Engineer: A histidine from the enzyme's metal-binding motif lines this site on bacterial peptide deformylase.

The target sequence is: MRCLAPSSGFGYYRSQSSYMTIRSIFTLESSILRQKSANVKDSEIGAKELNELIFDMQETMEKADGIGLAAPQVGVSKRVIIAELSGCIQAFINPRIISRSMRKIKVDEGCLSVPNVFGFVKRSKSIKLSALDQNWNKIKKTFSGLDAVIIQHEIDHLDGILFIDKVEKFTRHQRL

The starting design, a 71-residue minibinder, is: MKLEEVAEAFKSKFSKEELKELQKALYNEEFSPYSELIEIMKEYGVEADSIEETADIIIEALSILGVYVEI

The two are predicted to dock like this:
Amino acid sequence: MRCLAPSSGFGYYRSQSSYMTIRSIFTLESSILRQKSANVKDSEIGAKELNELIFDMQETMEKADGIGLAAPQVGVSKRVIIAELSGCIQAFINPRIISRSMRKIKVDEGCLSVPNVFGFVKRSKSIKLSALDQNWNKIKKTFSGLDAVIIQHEIDHLDGILFIDKVEKFTRHQRL
Amino acid sequence: MKLEEVAEAFKSKFSKEELKELQKALYNEEFSPYSELIEIMKEYGVEADSIEETADIIIEALSILGVYVEI
Repeated sequence: MRCLAPSSGFGYYRSQSSYMTIRSIFTLESSILRQKSANVKDSEIGAKELNELIFDMQETMEKADGIGLAAPQVGVSKRVIIAELSGCIQAFINPRIISRSMRKIKVDEGCLSVPNVFGFVKRSKSIKLSALDQNWNKIKKTFSGLDAVIIQHEIDHLDGILFIDKVEKFTRHQRL
Repeated sequence: MKLEEVAEAFKSKFSKEELKELQKALYNEEFSPYSELIEIMKEYGVEADSIEETADIIIEALSILGVYVEI
């Protein structure tokens, strides 16, 4: 069981398991995955719908054995991502990479929205991220290694970019 | 060819879950847990001039076994 980053308001809210919804994961044929997702507006911050989206994305990702998920993958064209970072699931709203290292690392990536396709992608080894966290606090934080890779992969989804656009070498024989 | 033999040797010694954890460690530059993988590589005549090149070879061998990051 992955740890969850602390979130305010859990003690009374959504204690019933029937309200944790597994959402459908859209695959590469879906046009939403090629759209640029909309910013979450200030008026949506802290709203019930945004909280429900984040919780549903976390449950959906865990059920699918993924370590990242972006809102367009569940049919919601908003700039929201979740990621398992150093063993803890975190959410980022309106994430933006404000700087990147010149050094890159090569990772054999898969994607929940592109089943049975895998490949080597080079990504910045380190990034600085500006976002709101799951408690609606503004953050500017440096991530490196696998954590940086996950965040870059998920932000690409918000811009309609799939990892297969960046693969240098497919690593398994799969149909695209 | 030797890389595929190395990959099969990794599979025979480690579970897929163990190999996934070793891969995560490699991506985070935590190199101490994989000395056994390096020993296997040497048995098949696979060596590299640097720690970075060694890590790349291990990553490619793990990729042959279907060990990847599901993001």

How do they fit together?

Analyst: The binder's C-terminal tail runs along target residues D108 to G110, pairing backbone to backbone, and its last residue, I71, rests against that histidine, H153. Binder helix 2 meets target L146, while helix 4 lies over target K106 and F120. All structures and binding changes here are computed, not measured, and reflect how a prediction model rates each variant's interface.

Engineer: The first round makes the substitution E29D, in the loop after helix 2. What happens?

Analyst: Predicted binding is essentially unchanged. E29 forms salt bridges with target R103 and K125, and the shorter aspartate keeps only the one to K125, which may be enough. The starting design remains the current lead.

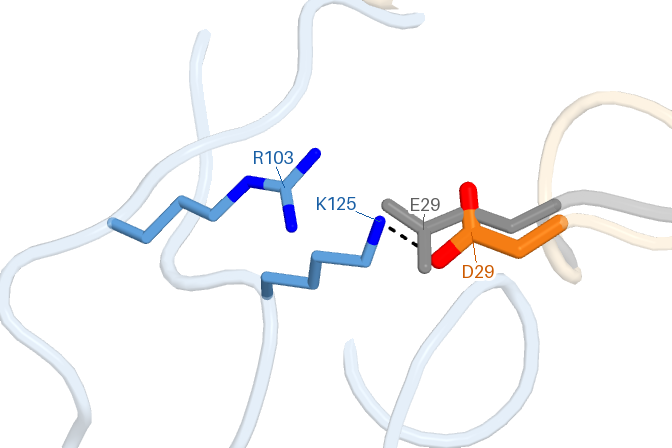
E29D beside target R103 and K125, with the old side chain gray, the new one orange and target residues blue. Dashes in these pictures mark polar contacts in a single prediction; the text counts only contacts that most of the models share.

Engineer: What about K16I, in helix 2?

Analyst: It is predicted to weaken binding sharply, and is dropped. K16 has no persistent contact with the target, and the variant cannot be placed reliably, so the contacts offer no explanation.

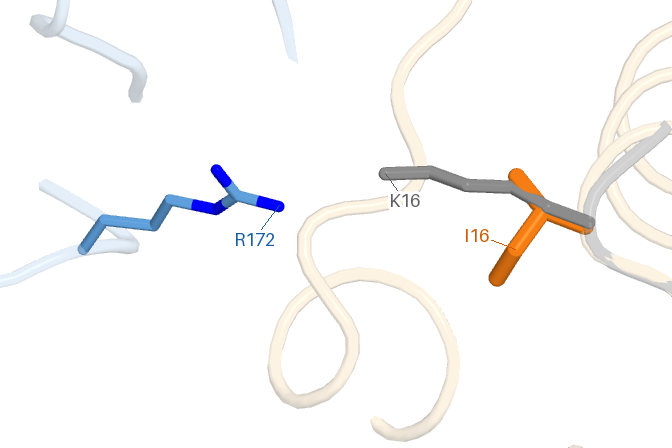
K16I laid onto the earlier design's pose, with target R172.

Engineer: And E60I, in helix 4?

Analyst: That is a much poorer predicted binder, so E60 stays. The glutamate pairs with target K106 and leans against F120. Isoleucine cannot form that salt bridge, a plausible cause, though the variant's position on the target is uncertain.

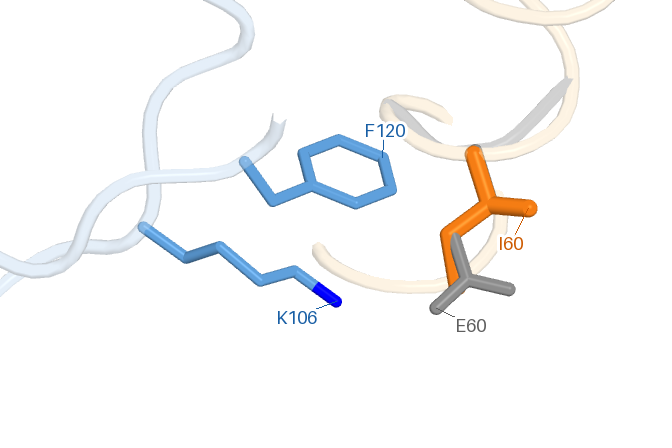
E60I laid onto the earlier design's pose, with target K106 and F120.

Engineer: How does S63Q fare, a turn further along?

Analyst: It is expected to reduce affinity greatly, and is discarded. S63 hydrogen-bonds to target D108 while sitting against F120. Glutamine may be too long for that space, but there is no dependable model of the complex to confirm it.

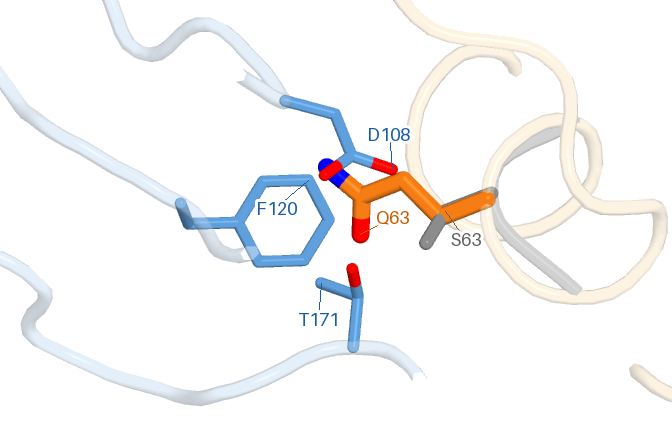
S63Q laid onto the earlier design's pose, with target D108, F120 and T171.

Engineer: Back in the loop, what does E29P do?

Analyst: Proline is predicted to destabilize the complex severely, so the current lead holds. No convincing arrangement emerges. Unlike aspartate, proline has no charge to offer target R103 or K125, and it constrains the backbone. Either could contribute.

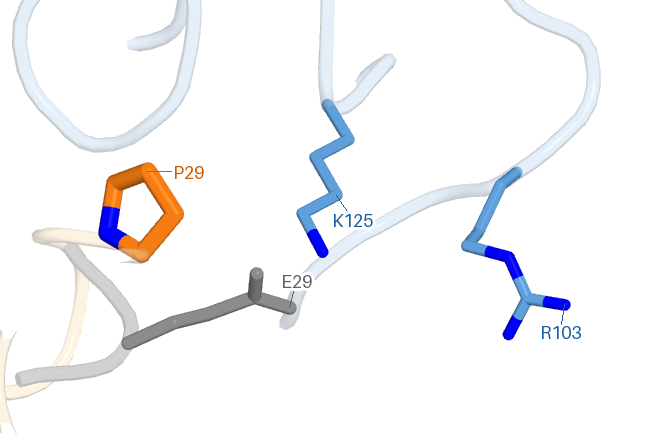
E29P with target R103 and K125.

Engineer: What comes of D56N, in helix 4?

Analyst: It is a poorer predicted binder and is set aside. D56 only grazes target K106, but a negative charge can attract a lysine without close contact. Neutral asparagine would lose that pull, a tentative explanation because the variant's placement is unreliable.

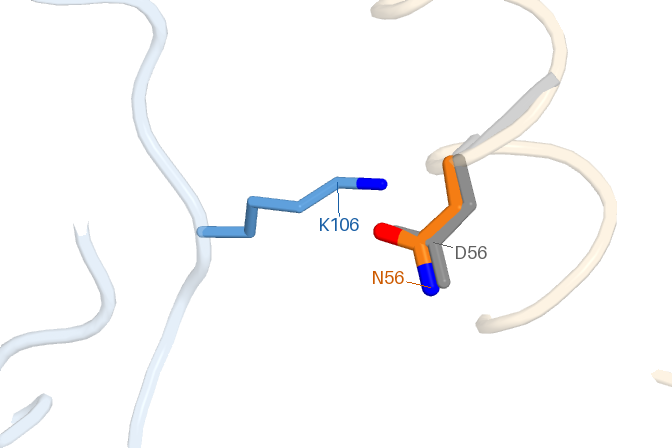
D56N with target K106.

Engineer: The next round tries Y27L, in helix 2. What is the result?

Analyst: It is predicted to strengthen binding greatly and becomes the current lead. Y27 touches target V107 and L146 and hydrogen-bonds to the backbone of D108. Leucine keeps only the L146 contact, yet binder D56 now settles against target K106, and binder S63 against target D108. The smaller side chain may let helix 4 seat more closely, outweighing the lost hydrogen bond.

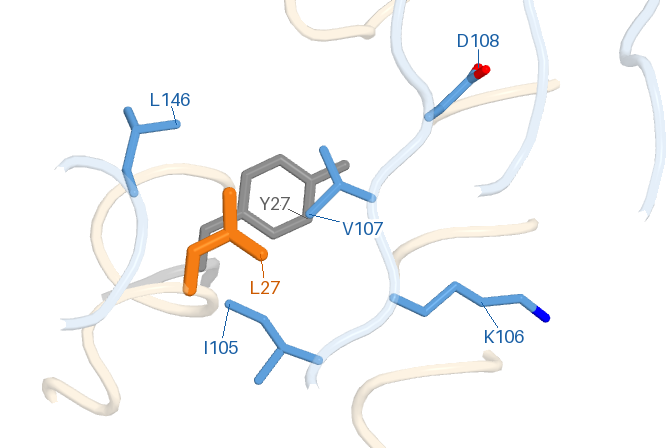
Y27L with target K106, V107, D108 and L146.

Engineer: With L27 in place, what about E4L, in helix 1?

Analyst: Affinity is expected to fall, so E4 is retained. Neither side chain holds a contact with the target. Binder L27 gains one with target V107, which does not explain the decline.

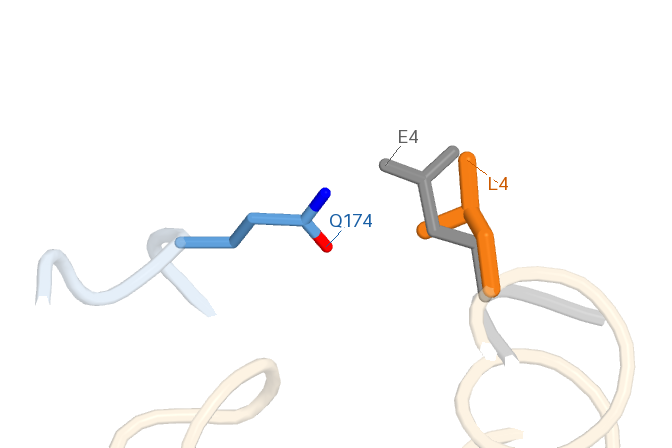
E4L with target Q174.

Engineer: And E70Q, in the tail?

Analyst: This substitution is expected to enhance affinity, and it joins Y27L in the current lead. Both side chains lie against target L112, but Q70 also makes a backbone hydrogen bond with target I67, which the preceding lead lacks. Removing a charge near the acidic target residues D65 and E109 may help the tail settle.

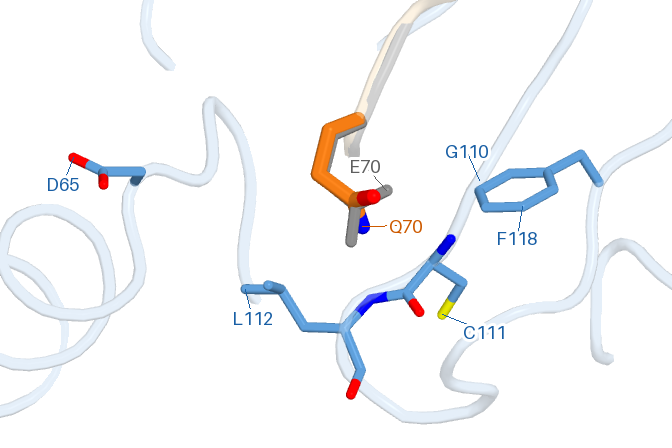
E70Q with target D65, G110, C111, L112 and F118.

Engineer: How does Y68F+Q70I do, also in the tail?

Analyst: Together they are predicted to weaken binding, and neither is kept. Binder F68 retains the tyrosine's contacts with target D108, F118 and H173 but loses G110. Binder I70 preserves the glutamine's contacts and adds target F118. A greasier tail is not automatically favored, though this round cannot say which substitution is responsible.

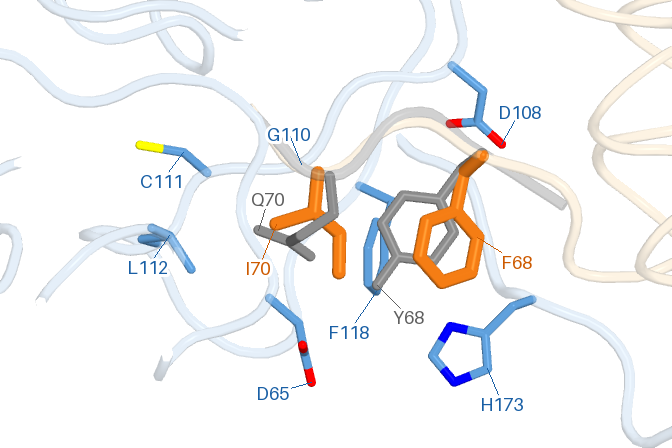
Y68F+Q70I with target D108, G110, L112, F118 and H173.

Engineer: What happens with E29K?

Analyst: The result is a poorer predicted binder, so E29 stays. Its salt bridge with target K125 gives way to two positive charges side by side, and binder K16 loses a contact it has in the current lead with target L176. Alongside the aspartate and proline results, this suggests that position 29 needs a negative charge more than a particular length.

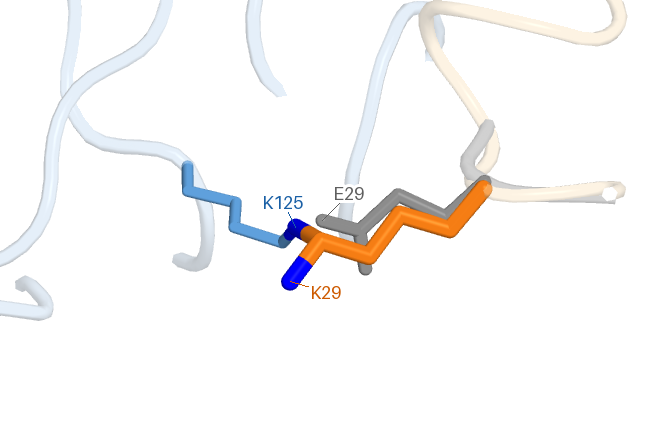
E29K with target K125.

Engineer: What about I71L, at the tail's tip?

Analyst: Predicted affinity stays about level, and the current lead stands. Like isoleucine, leucine nestles against target E109, I150 and H153, with backbone hydrogen bonds to G110 and L112. It also reaches target I67, as does binder V69, without apparent benefit.

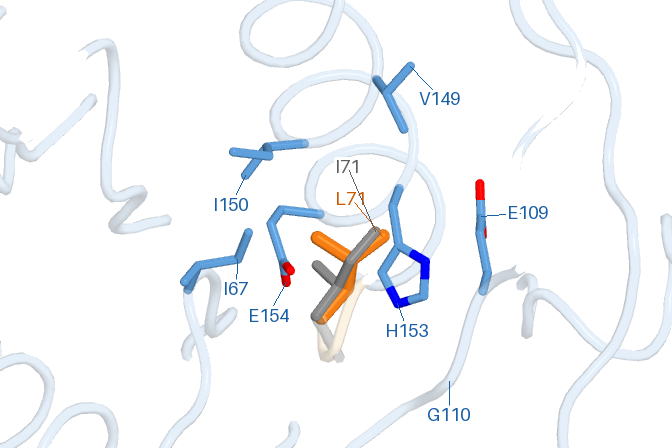
I71L with target I67, E109, G110, I150 and H153.

Engineer: And I59V, in helix 4?

Analyst: It is predicted to destabilize the complex and is not adopted in this round. Valine touches target K106 and F120 just as isoleucine does. Elsewhere, binder L27 gains contacts, but binder K16, E29 and I64 lose interactions with target L176, K125 and Q174, respectively. The cost may come from a shift across the interface.

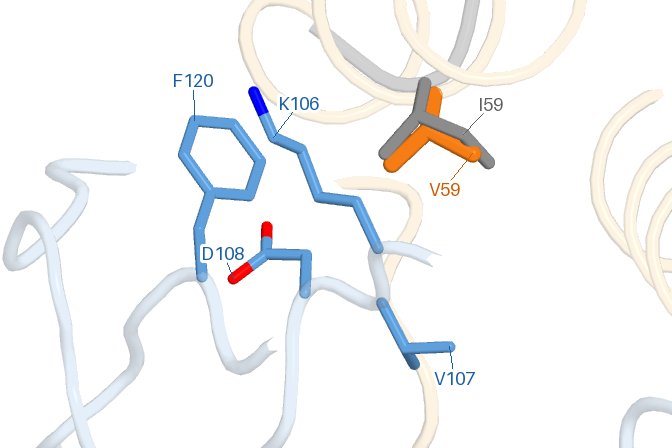
I59V with target K106, V107, D108 and F120.

Engineer: How does V67I+I71L turn out?

Analyst: The pair is expected to reduce affinity and is left behind. Binder residue 67, in the tail, only brushes target D108 in either form, and L71 makes the same contacts as before. Since I71L alone is neutral, suspicion falls on V67I or the combination. Binder K16 loses target L176, but the contacts give no clear cause.

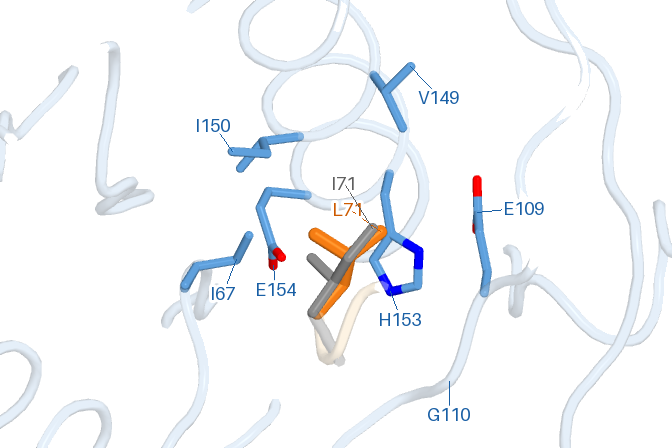
I71L in the V67I+I71L variant, with target I67, E109, I150 and H153.

Engineer: What does I64T do, late in helix 4?

Analyst: Predicted binding weakens drastically, so I64 remains. In the current lead, isoleucine lies against target Q174 and shares a backbone hydrogen bond with it. Threonine keeps neither interaction, and binder Y68 loses target G110. A larger nonpolar side chain probably helps hold the target's C-terminal stretch in place.

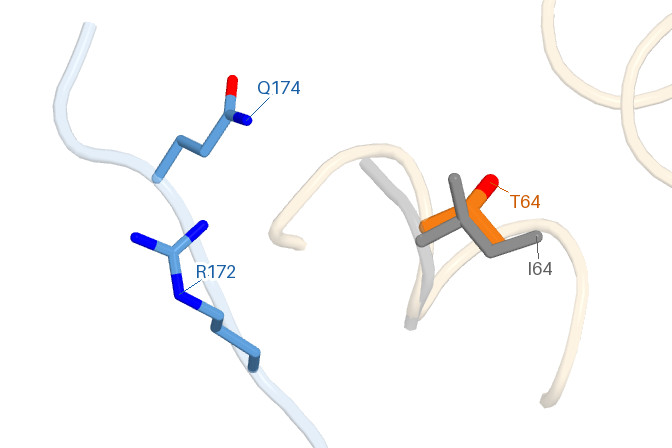
I64T with target R172 and Q174.

Engineer: What about E8R+I71M, in helix 1 and the tail?

Analyst: They make no appreciable difference to predicted binding and are not carried forward. Binder E8 skims target Q174, whereas R8 meets L176. Binder K11 and I64 also engage that leucine as K16 lets go. M71 keeps the isoleucine's contacts and adds target V149. The extra contacts bring no net gain, though opposing effects could cancel.

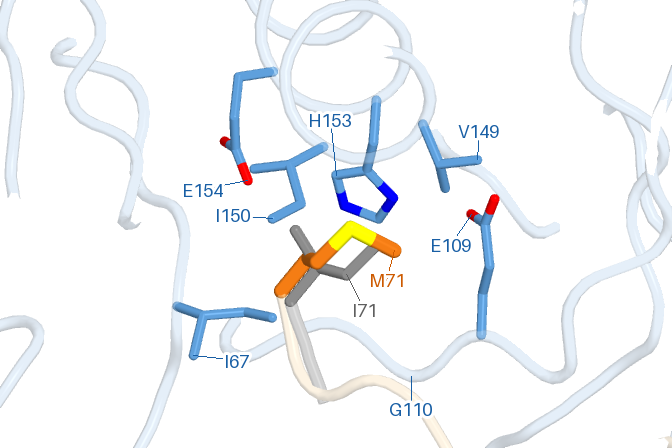
I71M in the E8R+I71M variant, with target E109, V149, I150 and H153.

Engineer: And P33K+I59V, in helices 3 and 4?

Analyst: This is a better predicted binder, and both substitutions enter the current lead. Residue 33 has no lasting target contact before or after. V59 still meets target K106 and F120, and binder Q70 actually loses its backbone bond to target I67. Because I59V alone is unfavorable on the same lead, P33K makes the difference here, although it is untested by itself. Replacing proline might alter helix 3 and so the binder's shape, but the contacts do not reveal how.

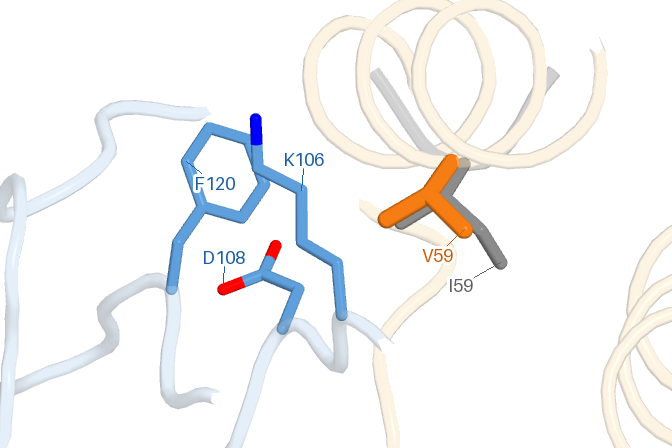
I59V in the P33K+I59V variant, with target K106, D108 and F120.

Engineer: What does I71T bring?

Analyst: The complex is predicted to be about as stable as before, so I71 is kept. Threonine loses target E109 but still touches I67, I150 and H153. It adds hydrogen bonds to H153 and to the backbones of G110 and L112, which may offset its smaller nonpolar surface.

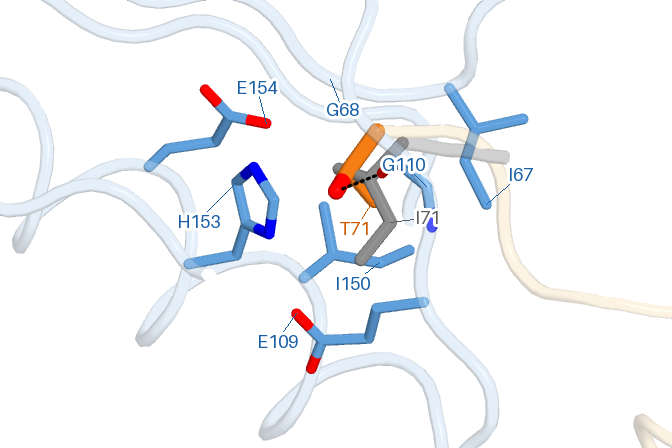
I71T with target I67, E109, G110, I150 and H153.

Engineer: Which design comes out best overall?

Analyst: The one carrying Y27L+P33K+I59V+E70Q. It is a far better predicted binder than the start, with a confidently modelled interface.

Its sequence is: MKLEEVAEAFKSKFSKEELKELQKALLNEEFSKYSELIEIMKEYGVEADSIEETADIIVEALSILGVYVQI

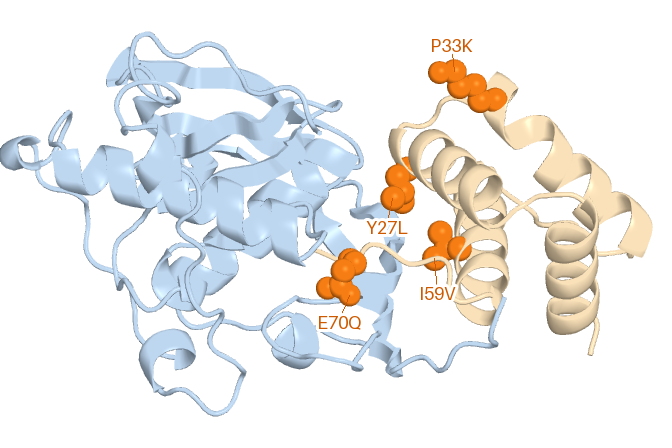
The final complex, with the target pale blue, the binder pale orange and side chains that differ from the start as orange spheres.

Engineer: So what does this target want from a binder?

Analyst: The predictions favor a tail that pairs with the target's backbone, through binder V69 at target D108 and G110 and binder residue 71 at G110. That last position, beside target H153, accepts isoleucine, leucine or threonine, and methionine alongside E8R. At binder position 70, glutamine is preferred to glutamate, and Y68 lies against target F118 and H173.

On the helices, they favor leucine over tyrosine at binder position 27 against target L146, a small hydrogen-bonding serine at 63 for target D108, and a nonpolar isoleucine at 64 for target Q174. Acidic side chains suit binder position 29, facing target K125, and positions 56 and 60, facing target K106. Valine at 59, over target F120, is favored only together with K33.

The predictions argue against removing or reversing those negative charges, enlarging S63, putting threonine at 64, or making the Y68F+Q70I or V67I+I71L changes. They also disfavor replacing binder E4 or K16 with the greasy residues tried, so a position with little target contact is not necessarily free to change.